Biochemist: How does a small protein cover a helical surface where greasy side chains lie among charged ones, without burying a charge that has no partner? Our target is an NADH dehydrogenase (ubiquinone) sequence from the PX clade: MAFRATQAVRMVVKKTSTGLVGLAVDVNARANFIALQKQILEKIKVIPDHAQYRKDVEAISGYRLKVATETEDEETIEDEINHGQLEELLVDGKNELKLIDKYAEWRLWEAVDELNKADPERQEA

The starting design is a 77-residue minibinder: SIERLIEIIKEIISYNELKSAEFTFLIEIIEEKMDEKEKKDDDEDDEEELTILIRVLIKHVQGFELEKAKKKKEKKQ

Predicted complex (target, then binder):
Amino acid sequence: MAFRATQAVRMVVKKTSTGLVGLAVDVNARANFIALQKQILEKIKVIPDHAQYRKDVEAISGYRLKVATETEDEETIEDEINHGQLEELLVDGKNELKLIDKYAEWRLWEAVDELNKADPERQEA
Amino acid sequence: SIERLIEIIKEIISYNELKSAEFTFLIEIIEEKMDEKEKKDDDEDDEEELTILIRVLIKHVQGFELEKAKKKKEKKQ
Repeated sequence: MAFRATQAVRMVVKKTSTGLVGLAVDVNARANFIALQKQILEKIKVIPDHAQYRKDVEAISGYRLKVATETEDEETIEDEINHGQLEELLVDGKNELKLIDKYAEWRLWEAVDELNKADPERQEA
Repeated sequence: SIERLIEIIKEIISYNELKSAEFTFLIEIIEEKMDEKEKKDDDEDDEEELTILIRVLIKHVQGFELEKAKKKKEKKQ
């Protein structure tokens, strides 16, 4: 029980450092983060599965979903992912949804496919 | 600045010996777009495209670093 109260205080302090904050302990941050990773993993399917960008997004969001699902402590989740606070990662994920749309609109995998045809040894890396 | 960010990313790619067509392609397109911006008045659409390309490149760097971290954990059994 003491650890949960300590987490709540740390979350409020972190939010104060990024802006003006009341007592908003957001236990929903973990749940929202999990839902967002699932949303990203669904949306990325509009991109062909051979595209490196899709592979990168699936690896990153799959890992983040696993960590957040297996770990209740938000500070531990943040430390394991090591890319900022959950609130920052939520913003990142929302921006990823937009980026997926742009990548698909530009069909960037087709340009990479043409490079691979010219030099197939690049695929080994 | 964008130029500084691209140089940092190139250093990360070089240090980690990244050999992916995606890195080569994205850097070439980004550099070509940066040269076009210098020759013309700044265009809001060109800035947006450049930002999108850089974000895709950063995502690929993140994916590479994640795979490297996974391999390191698997070897520490």

Structural biologist: It has to match both kinds of chemistry. All structures and outcomes here are computed predictions, with no binding measured. Initially, binder helix 3 lies along target Tyr53, Ile60, Leu99 and Trp106, while helix 2 reaches target Val112 and Leu115. Each round edits the best design so far.

Biochemist: Does Thr24Asp/Arg55Gln compromise binding relative to the start?

Structural biologist: No, it's a predicted improvement, and both edits stay. In helix 3, Gln55 rests on target Leu99 as arginine did; in helix 2, Asp24 only grazes target Arg122, like threonine. The binder shifts, bringing more of helix 2 against the target. Removing a charge beside leucine may help, but neither edit is tested alone.

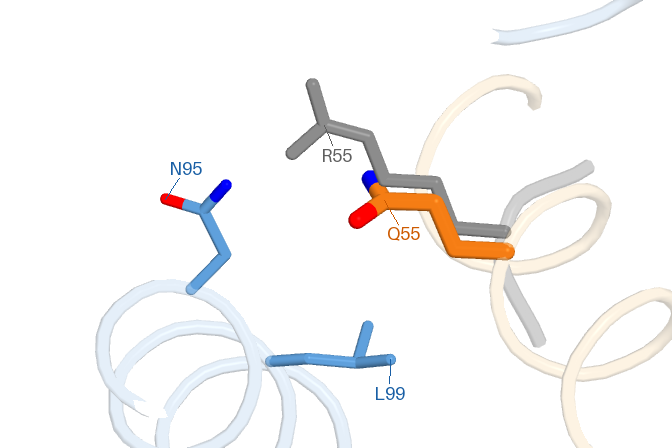
Arg55Gln near target Asn95 and Leu99, with the old side chain gray, the new one orange and target residues blue. Throughout, dashed lines are the polar contacts of just the one model drawn; the text goes by what most predictions agree on, which may be fewer bonds.

Biochemist: Does the Ala21Ser/His60Asn variant bind less or more avidly than the best design so far?

Structural biologist: Far less avidly, by prediction. Binder Asn60 keeps the hydrogen bond to target Asp56 but loses histidine's packing against it and Gln52. Binder Ser21 leaves target Arg122, and helix 2 loses contacts as the pose moves. Either edit could be responsible.

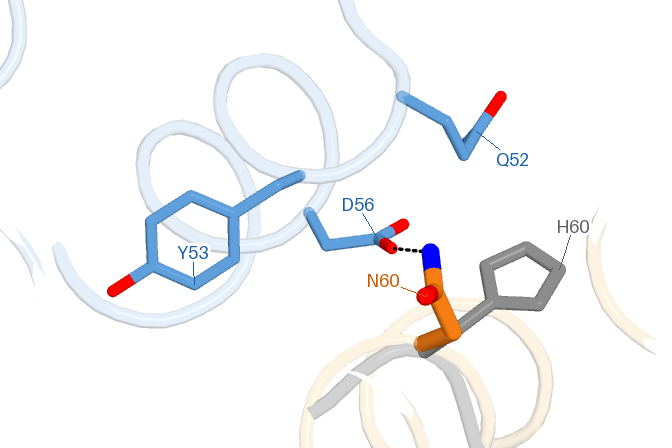
His60Asn beside target Gln52, Tyr53 and Asp56.

Biochemist: Would Gln62Glu likely loosen the binder's hold?

Structural biologist: Unlikely; the modelled hold tightens, and the edit is kept. This helix 3 glutamine only brushed target Ile60 and His83. Glutamate settles against both and Thr6, and forms a salt bridge with target Arg64. Adding a complementary charge at the same length plausibly helps seat it.

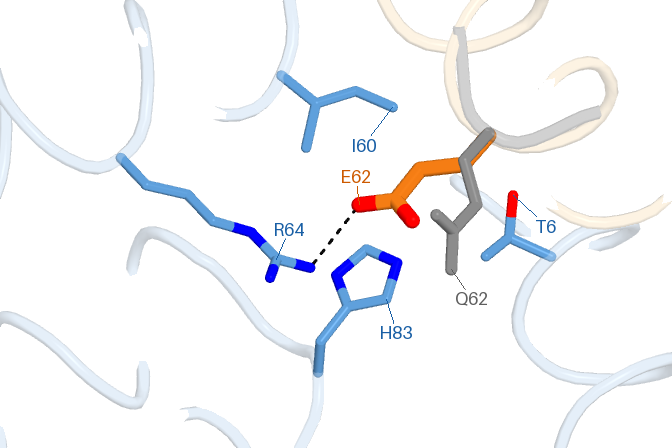
Gln62Glu among target Thr6, Ile60, Arg64 and His83.

Biochemist: Tell me whether Ile8His/Asn16Asp improves affinity.

Structural biologist: No, predicted affinity drops. In binder helix 1, Ile8 lay against target Val12 and Asn16 against target Ala5. Neither replacement holds a contact, the pose shifts, and binder Ile12 loses its packing too. These nonpolar partners may be poor company for histidine and a charged aspartate.

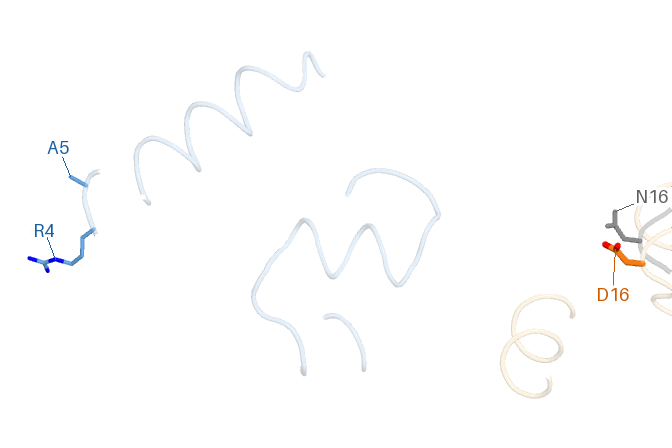
Asn16Asp near target Arg4 and Ala5.

Biochemist: Where does Ile12Tyr/Glu62Lys land relative to the best design so far?

Structural biologist: About on par in the predictions, so it isn't adopted. Binder Tyr12 gives up isoleucine's contacts with target Ala5, Ala8 and Val9, while Lys62 puts a positive charge near target Arg64. Both look costly, so the contacts don't explain the tie, and that salt bridge may be dispensable.

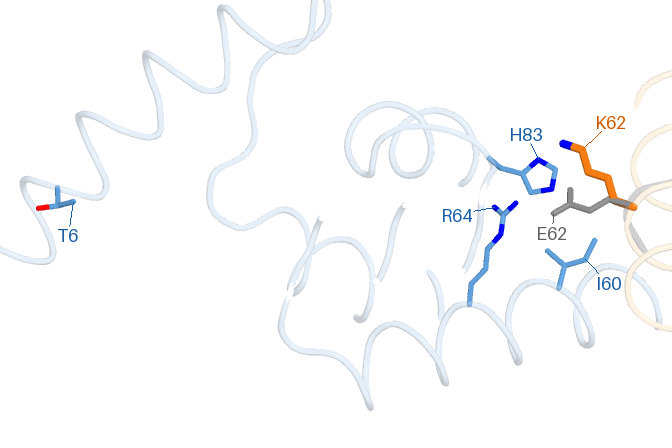
Glu62Lys with target Thr6, Ile60, Arg64 and His83.

Biochemist: Does Ala21Thr give better affinity than the best design so far has?

Structural biologist: No, poorer computed affinity. This helix 2 alanine only skimmed target Arg122, Gln123 and Glu124. Threonine presses on Arg122, but binder Ile8 loses target Val12 and binder Asp45 loses target Trp106. A branched side chain here may gain local contact at the expense of fit elsewhere.

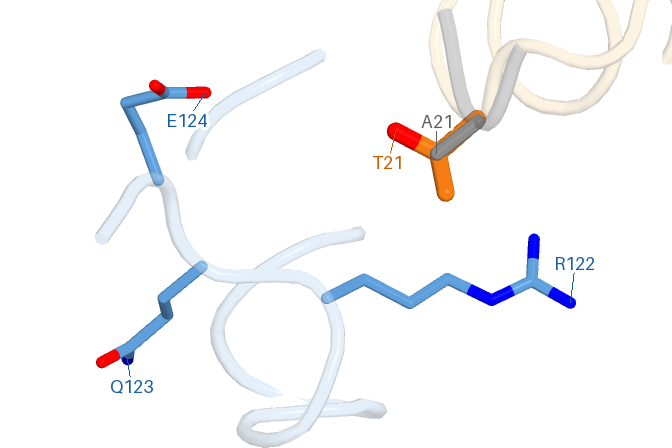
Ala21Thr beside target Arg122, Gln123 and Glu124.

Biochemist: Does Tyr15Arg/Leu66Val compromise binding?

Structural biologist: Yes, it's predicted to. Leu66 in binder helix 3 spanned target Phe3, Ala59, Ile60 and Tyr63; the shorter valine reaches only Ile60 and Tyr63. Binder Arg15 loses tyrosine's faint touch on target Arg4. Reduced hydrophobic coverage is a reasonable explanation, though the edits aren't separated.

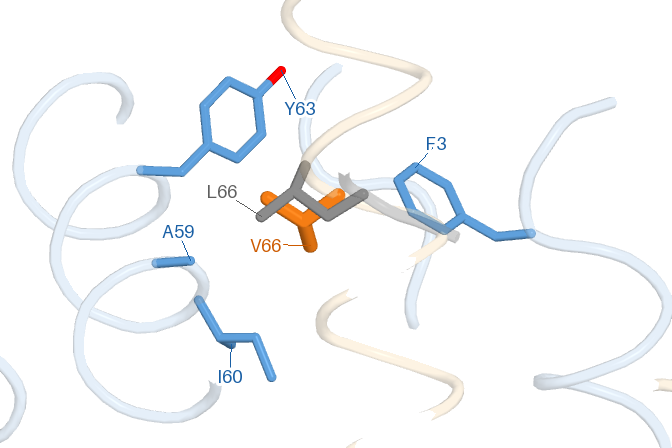
Leu66Val among target Phe3, Ala59, Ile60 and Tyr63.

Biochemist: Does the Glu28Met/Val56Gln variant bind less or more avidly?

Structural biologist: Far less avidly, the prediction says. The variant can't be placed reliably, so its contacts are unknown. Previously, binder Glu28 paired with target Arg122 and leaned on Leu115, while binder Val56 sat against target Tyr53 and Tyr103. Removing the charge or pushing a longer, polar amide against those rings could each hurt.

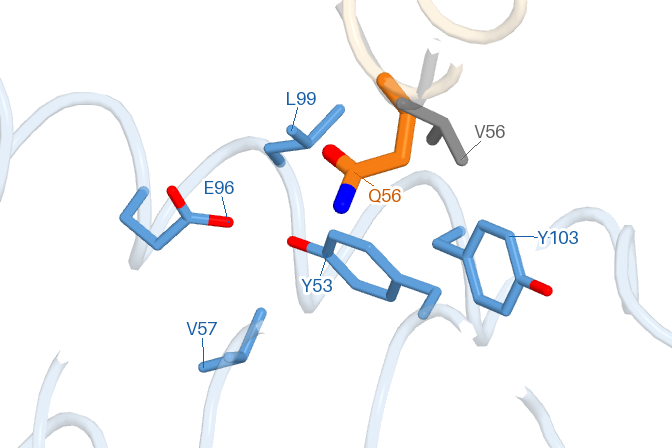
Val56Gln, laid onto the earlier design's pose, with target Tyr53, Val57, Glu96, Leu99 and Tyr103.

Biochemist: Would Ile8Met/Glu62Asp likely compromise the hold?

Structural biologist: Yes, the expected hold is weaker. Binder Met8 hardly reaches target Val12. Binder Asp62, a carbon shorter than glutamate, bridges to target Arg10 instead of Arg64 and loses the packing on Thr6, Ile60 and His83. Keeping the charge apparently doesn't guarantee the same fit.

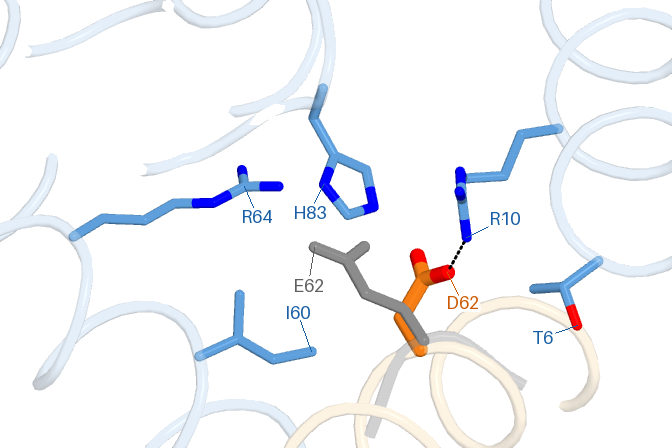
Glu62Asp with target Thr6, Arg10, Ile60, Arg64 and His83.

Biochemist: Can you say whether Leu5Phe/Lys70Gln improves affinity?

Structural biologist: Yes, predicted affinity improves, and both edits carry forward. In binder helix 1, Leu5 scarcely met target Val12, whereas phenylalanine covers Val12, Val13 and Thr16. Binder Gln70 grazes target Tyr63, where lysine had no stable partner, and binder Ile52 gains target Trp106. The broad ring looks like the main contributor, but this round doesn't isolate it.

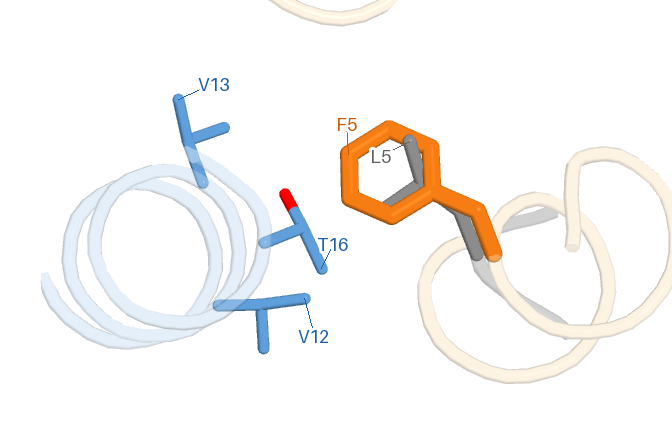
Leu5Phe beside target Val12, Val13 and Thr16.

Biochemist: Where does Ala69Asn land against the best design so far?

Structural biologist: Below it, as modelled. Alanine, late in binder helix 3, rested on target Phe3; asparagine finds no lasting contact, and binder Glu65 loses that ring too. A methyl group probably suits the aromatic surface better than an amide does.

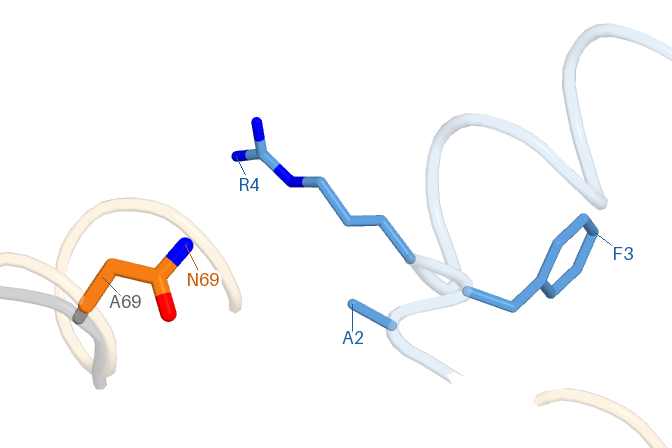
Ala69Asn near target Ala2, Phe3 and Arg4.

Biochemist: Does Ser20Asn give this binder better affinity?

Structural biologist: No, much poorer predicted affinity. Ser20, in the binder loop before helix 2, had no persistent target contact, and asparagine merely brushes target Gln52. Yet the binder shifts, gaining contacts on helices 2 and 3 while helix 1 loses some with target Ala8, Val9 and Thr16. Serine may support a loop shape that lets the helices engage together.

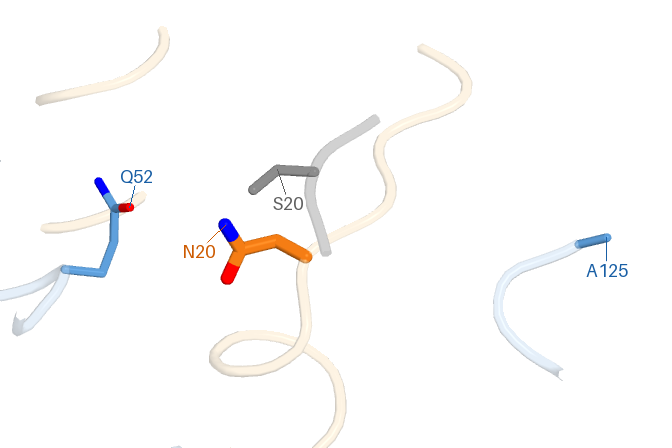
Ser20Asn with target Gln52 and Ala125.

Biochemist: Does Ala21Thr/Gly63Ala compromise binding?

Structural biologist: Yes, severely in the prediction. Ala63 in binder helix 3 presses on target Asp56 and Ile60, which glycine only skirted, while Thr21 has less contact with target Arg122 than alanine now has. The pose moves, and binder Phe5 leaves its patch. The added methyl at position 63 may act as a wedge, though Ala21Thr was already unfavorable alone.

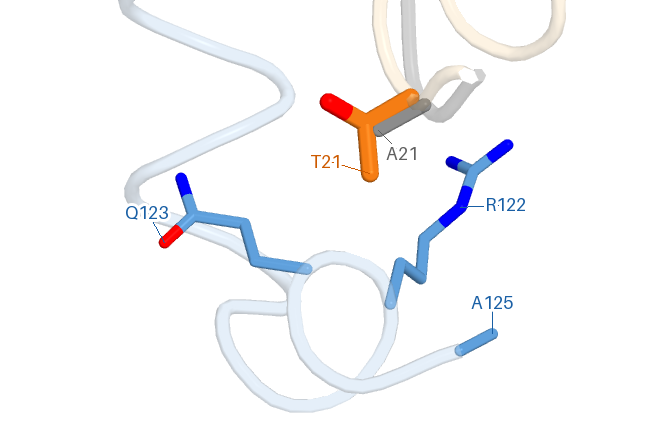
Ala21Thr near target Arg122, Gln123 and Ala125.

Biochemist: Is His60Asn/Lys76Asn a less or more avid binder than the best design so far?

Structural biologist: Much less avid, as computed. Binder Asn60 only grazes target Gln52 and Asp56, losing histidine's packing and its hydrogen bond to Asp56. The binder shifts and sheds helix 1 contacts. Its position 76 has no steady partner either way, so suspicion falls on losing the histidine.

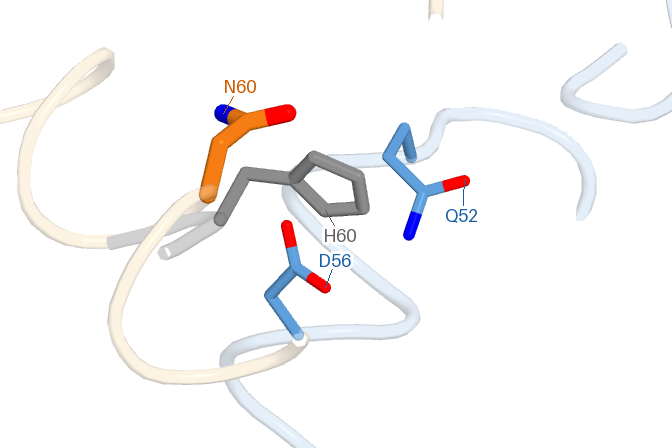
His60Asn beside target Gln52 and Asp56.

Biochemist: Would Phe25Met likely weaken the hold?

Structural biologist: Yes, the modelled hold weakens. In binder helix 2, methionine meets the same target residues as phenylalanine: Val112, Leu115, Asn116 and Arg122. However, binder Phe5, Ile8 and Glu65 lose contacts elsewhere. A rigid ring may position the binder better than a flexible chain can.

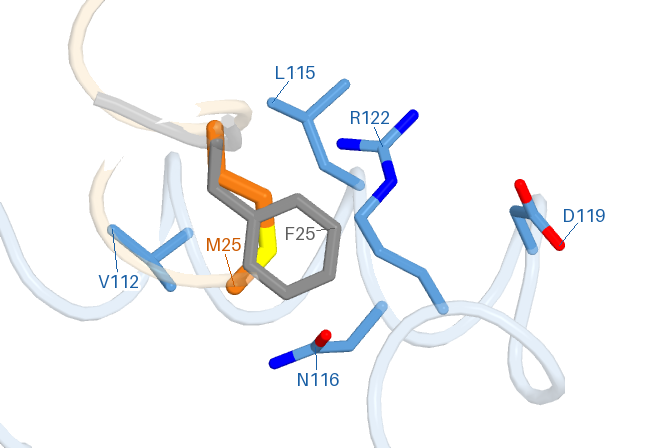
Phe25Met among target Val112, Leu115, Asn116, Asp119 and Arg122.

Biochemist: Tell me whether Lys76Asn alone improves affinity.

Structural biologist: No, predicted affinity is about steady, and the edit isn't kept. Neither side chain engages the target from this end of helix 3. That points to His60Asn as the cause of the large drop when the two were paired.

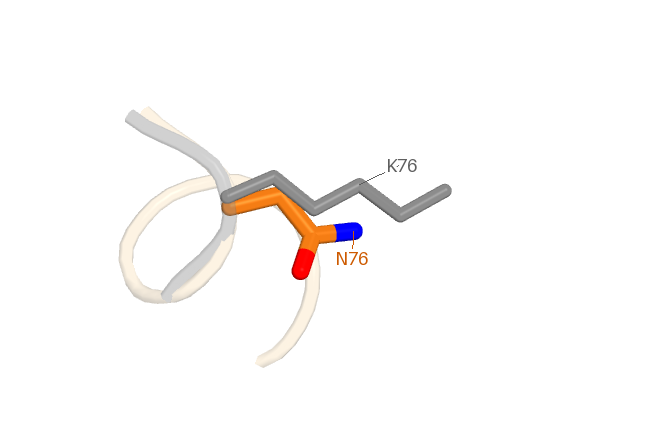
Lys76Asn, with no target residue close enough to draw.

Biochemist: Where does Ser20Asn/Gly63Ala land?

Structural biologist: Far below the best design so far, by prediction. Again binder Asn20 brushes target Gln52, and binder Ala63 bears on target Asp56 and Ile60, while binder Phe5 loses target Val12, Val13 and Thr16. Ser20Asn alone was already very costly, so alanine's share remains uncertain.

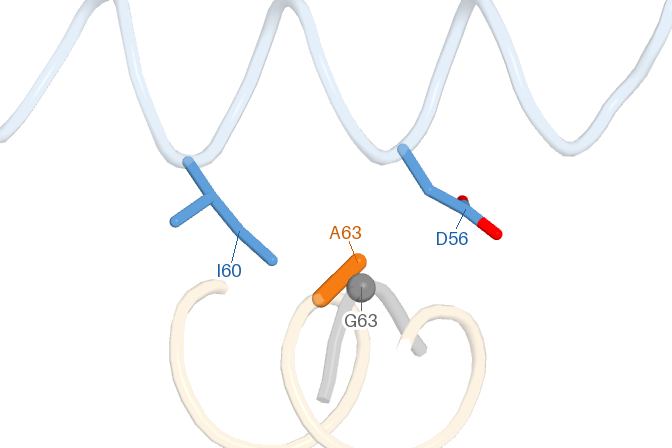
Gly63Ala beside target Asp56 and Ile60.

Biochemist: Does Ser20Asn/His60Asn give better affinity than the best design so far has?

Structural biologist: No, far poorer expected affinity. Binder Asn20 now packs against target Gln52 and hydrogen-bonds to it, but binder Asn60 loses the bond to target Asp56, and helix 1 contacts slip. The new bond apparently can't offset two edits already linked to losses.

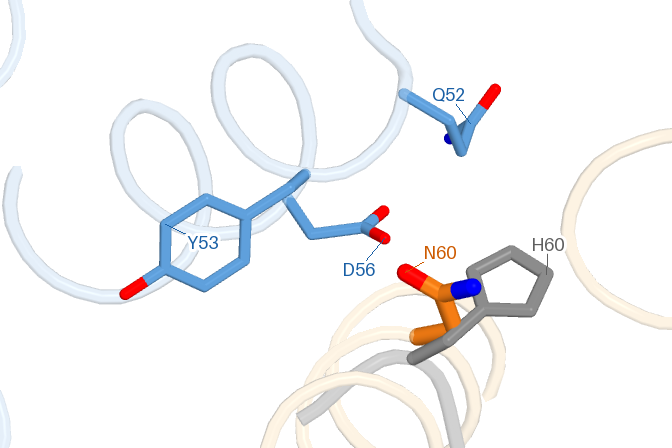
His60Asn with target Gln52, Tyr53 and Asp56.

Biochemist: Which design comes out best overall?

Structural biologist: The one carrying Leu5Phe/Thr24Asp/Arg55Gln/Gln62Glu/Lys70Gln. It is predicted to be far better than the start, with a confidently modelled interface: SIERFIEIIKEIISYNELKSAEFDFLIEIIEEKMDEKEKKDDDEDDEEELTILIQVLIKHVEGFELEKAQKKKEKKQ

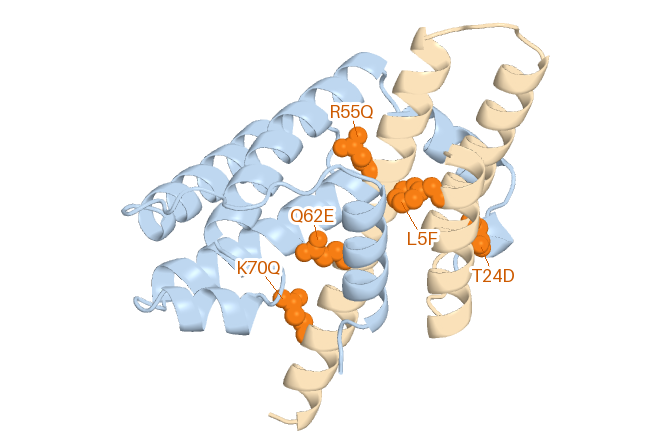
The whole final complex, with the target pale blue, the binder pale orange and side chains that differ from the start as orange spheres.

Biochemist: So what does this target want from a binder?

Structural biologist: The predictions favor all three helices engaging together, with nonpolar side chains sized to each patch. That suggests an aromatic ring at binder position 5 for target Val12, Val13 and Thr16, and another at 25 for target Val112 and Leu115. They favor leucine at 66 and alanine at 69 around target Phe3, valine at 56 against the target's tyrosines, and isoleucine at 8 against target Val12. The evidence for positions 5, 8, 56 and 66 comes only from paired edits.

Among polar residues, they favor histidine at binder position 60, which both packs and hydrogen-bonds at target Asp56. Glutamate beats glutamine at 62, near target Arg64, although a variant with lysine there ties. Binder Glu28, Glu48 and Lys59 also pair with target Arg122, Lys102 and Glu96, respectively, but none is tested alone.

The predictions favor keeping binder Ser20, Ala21 and, less certainly, Gly63 small. They disfavor asparagine at 20, 60 or 69, threonine at 21 and methionine at 25, and they warn against extra bulk that wins a nearby contact while pulling helix 1 off the target.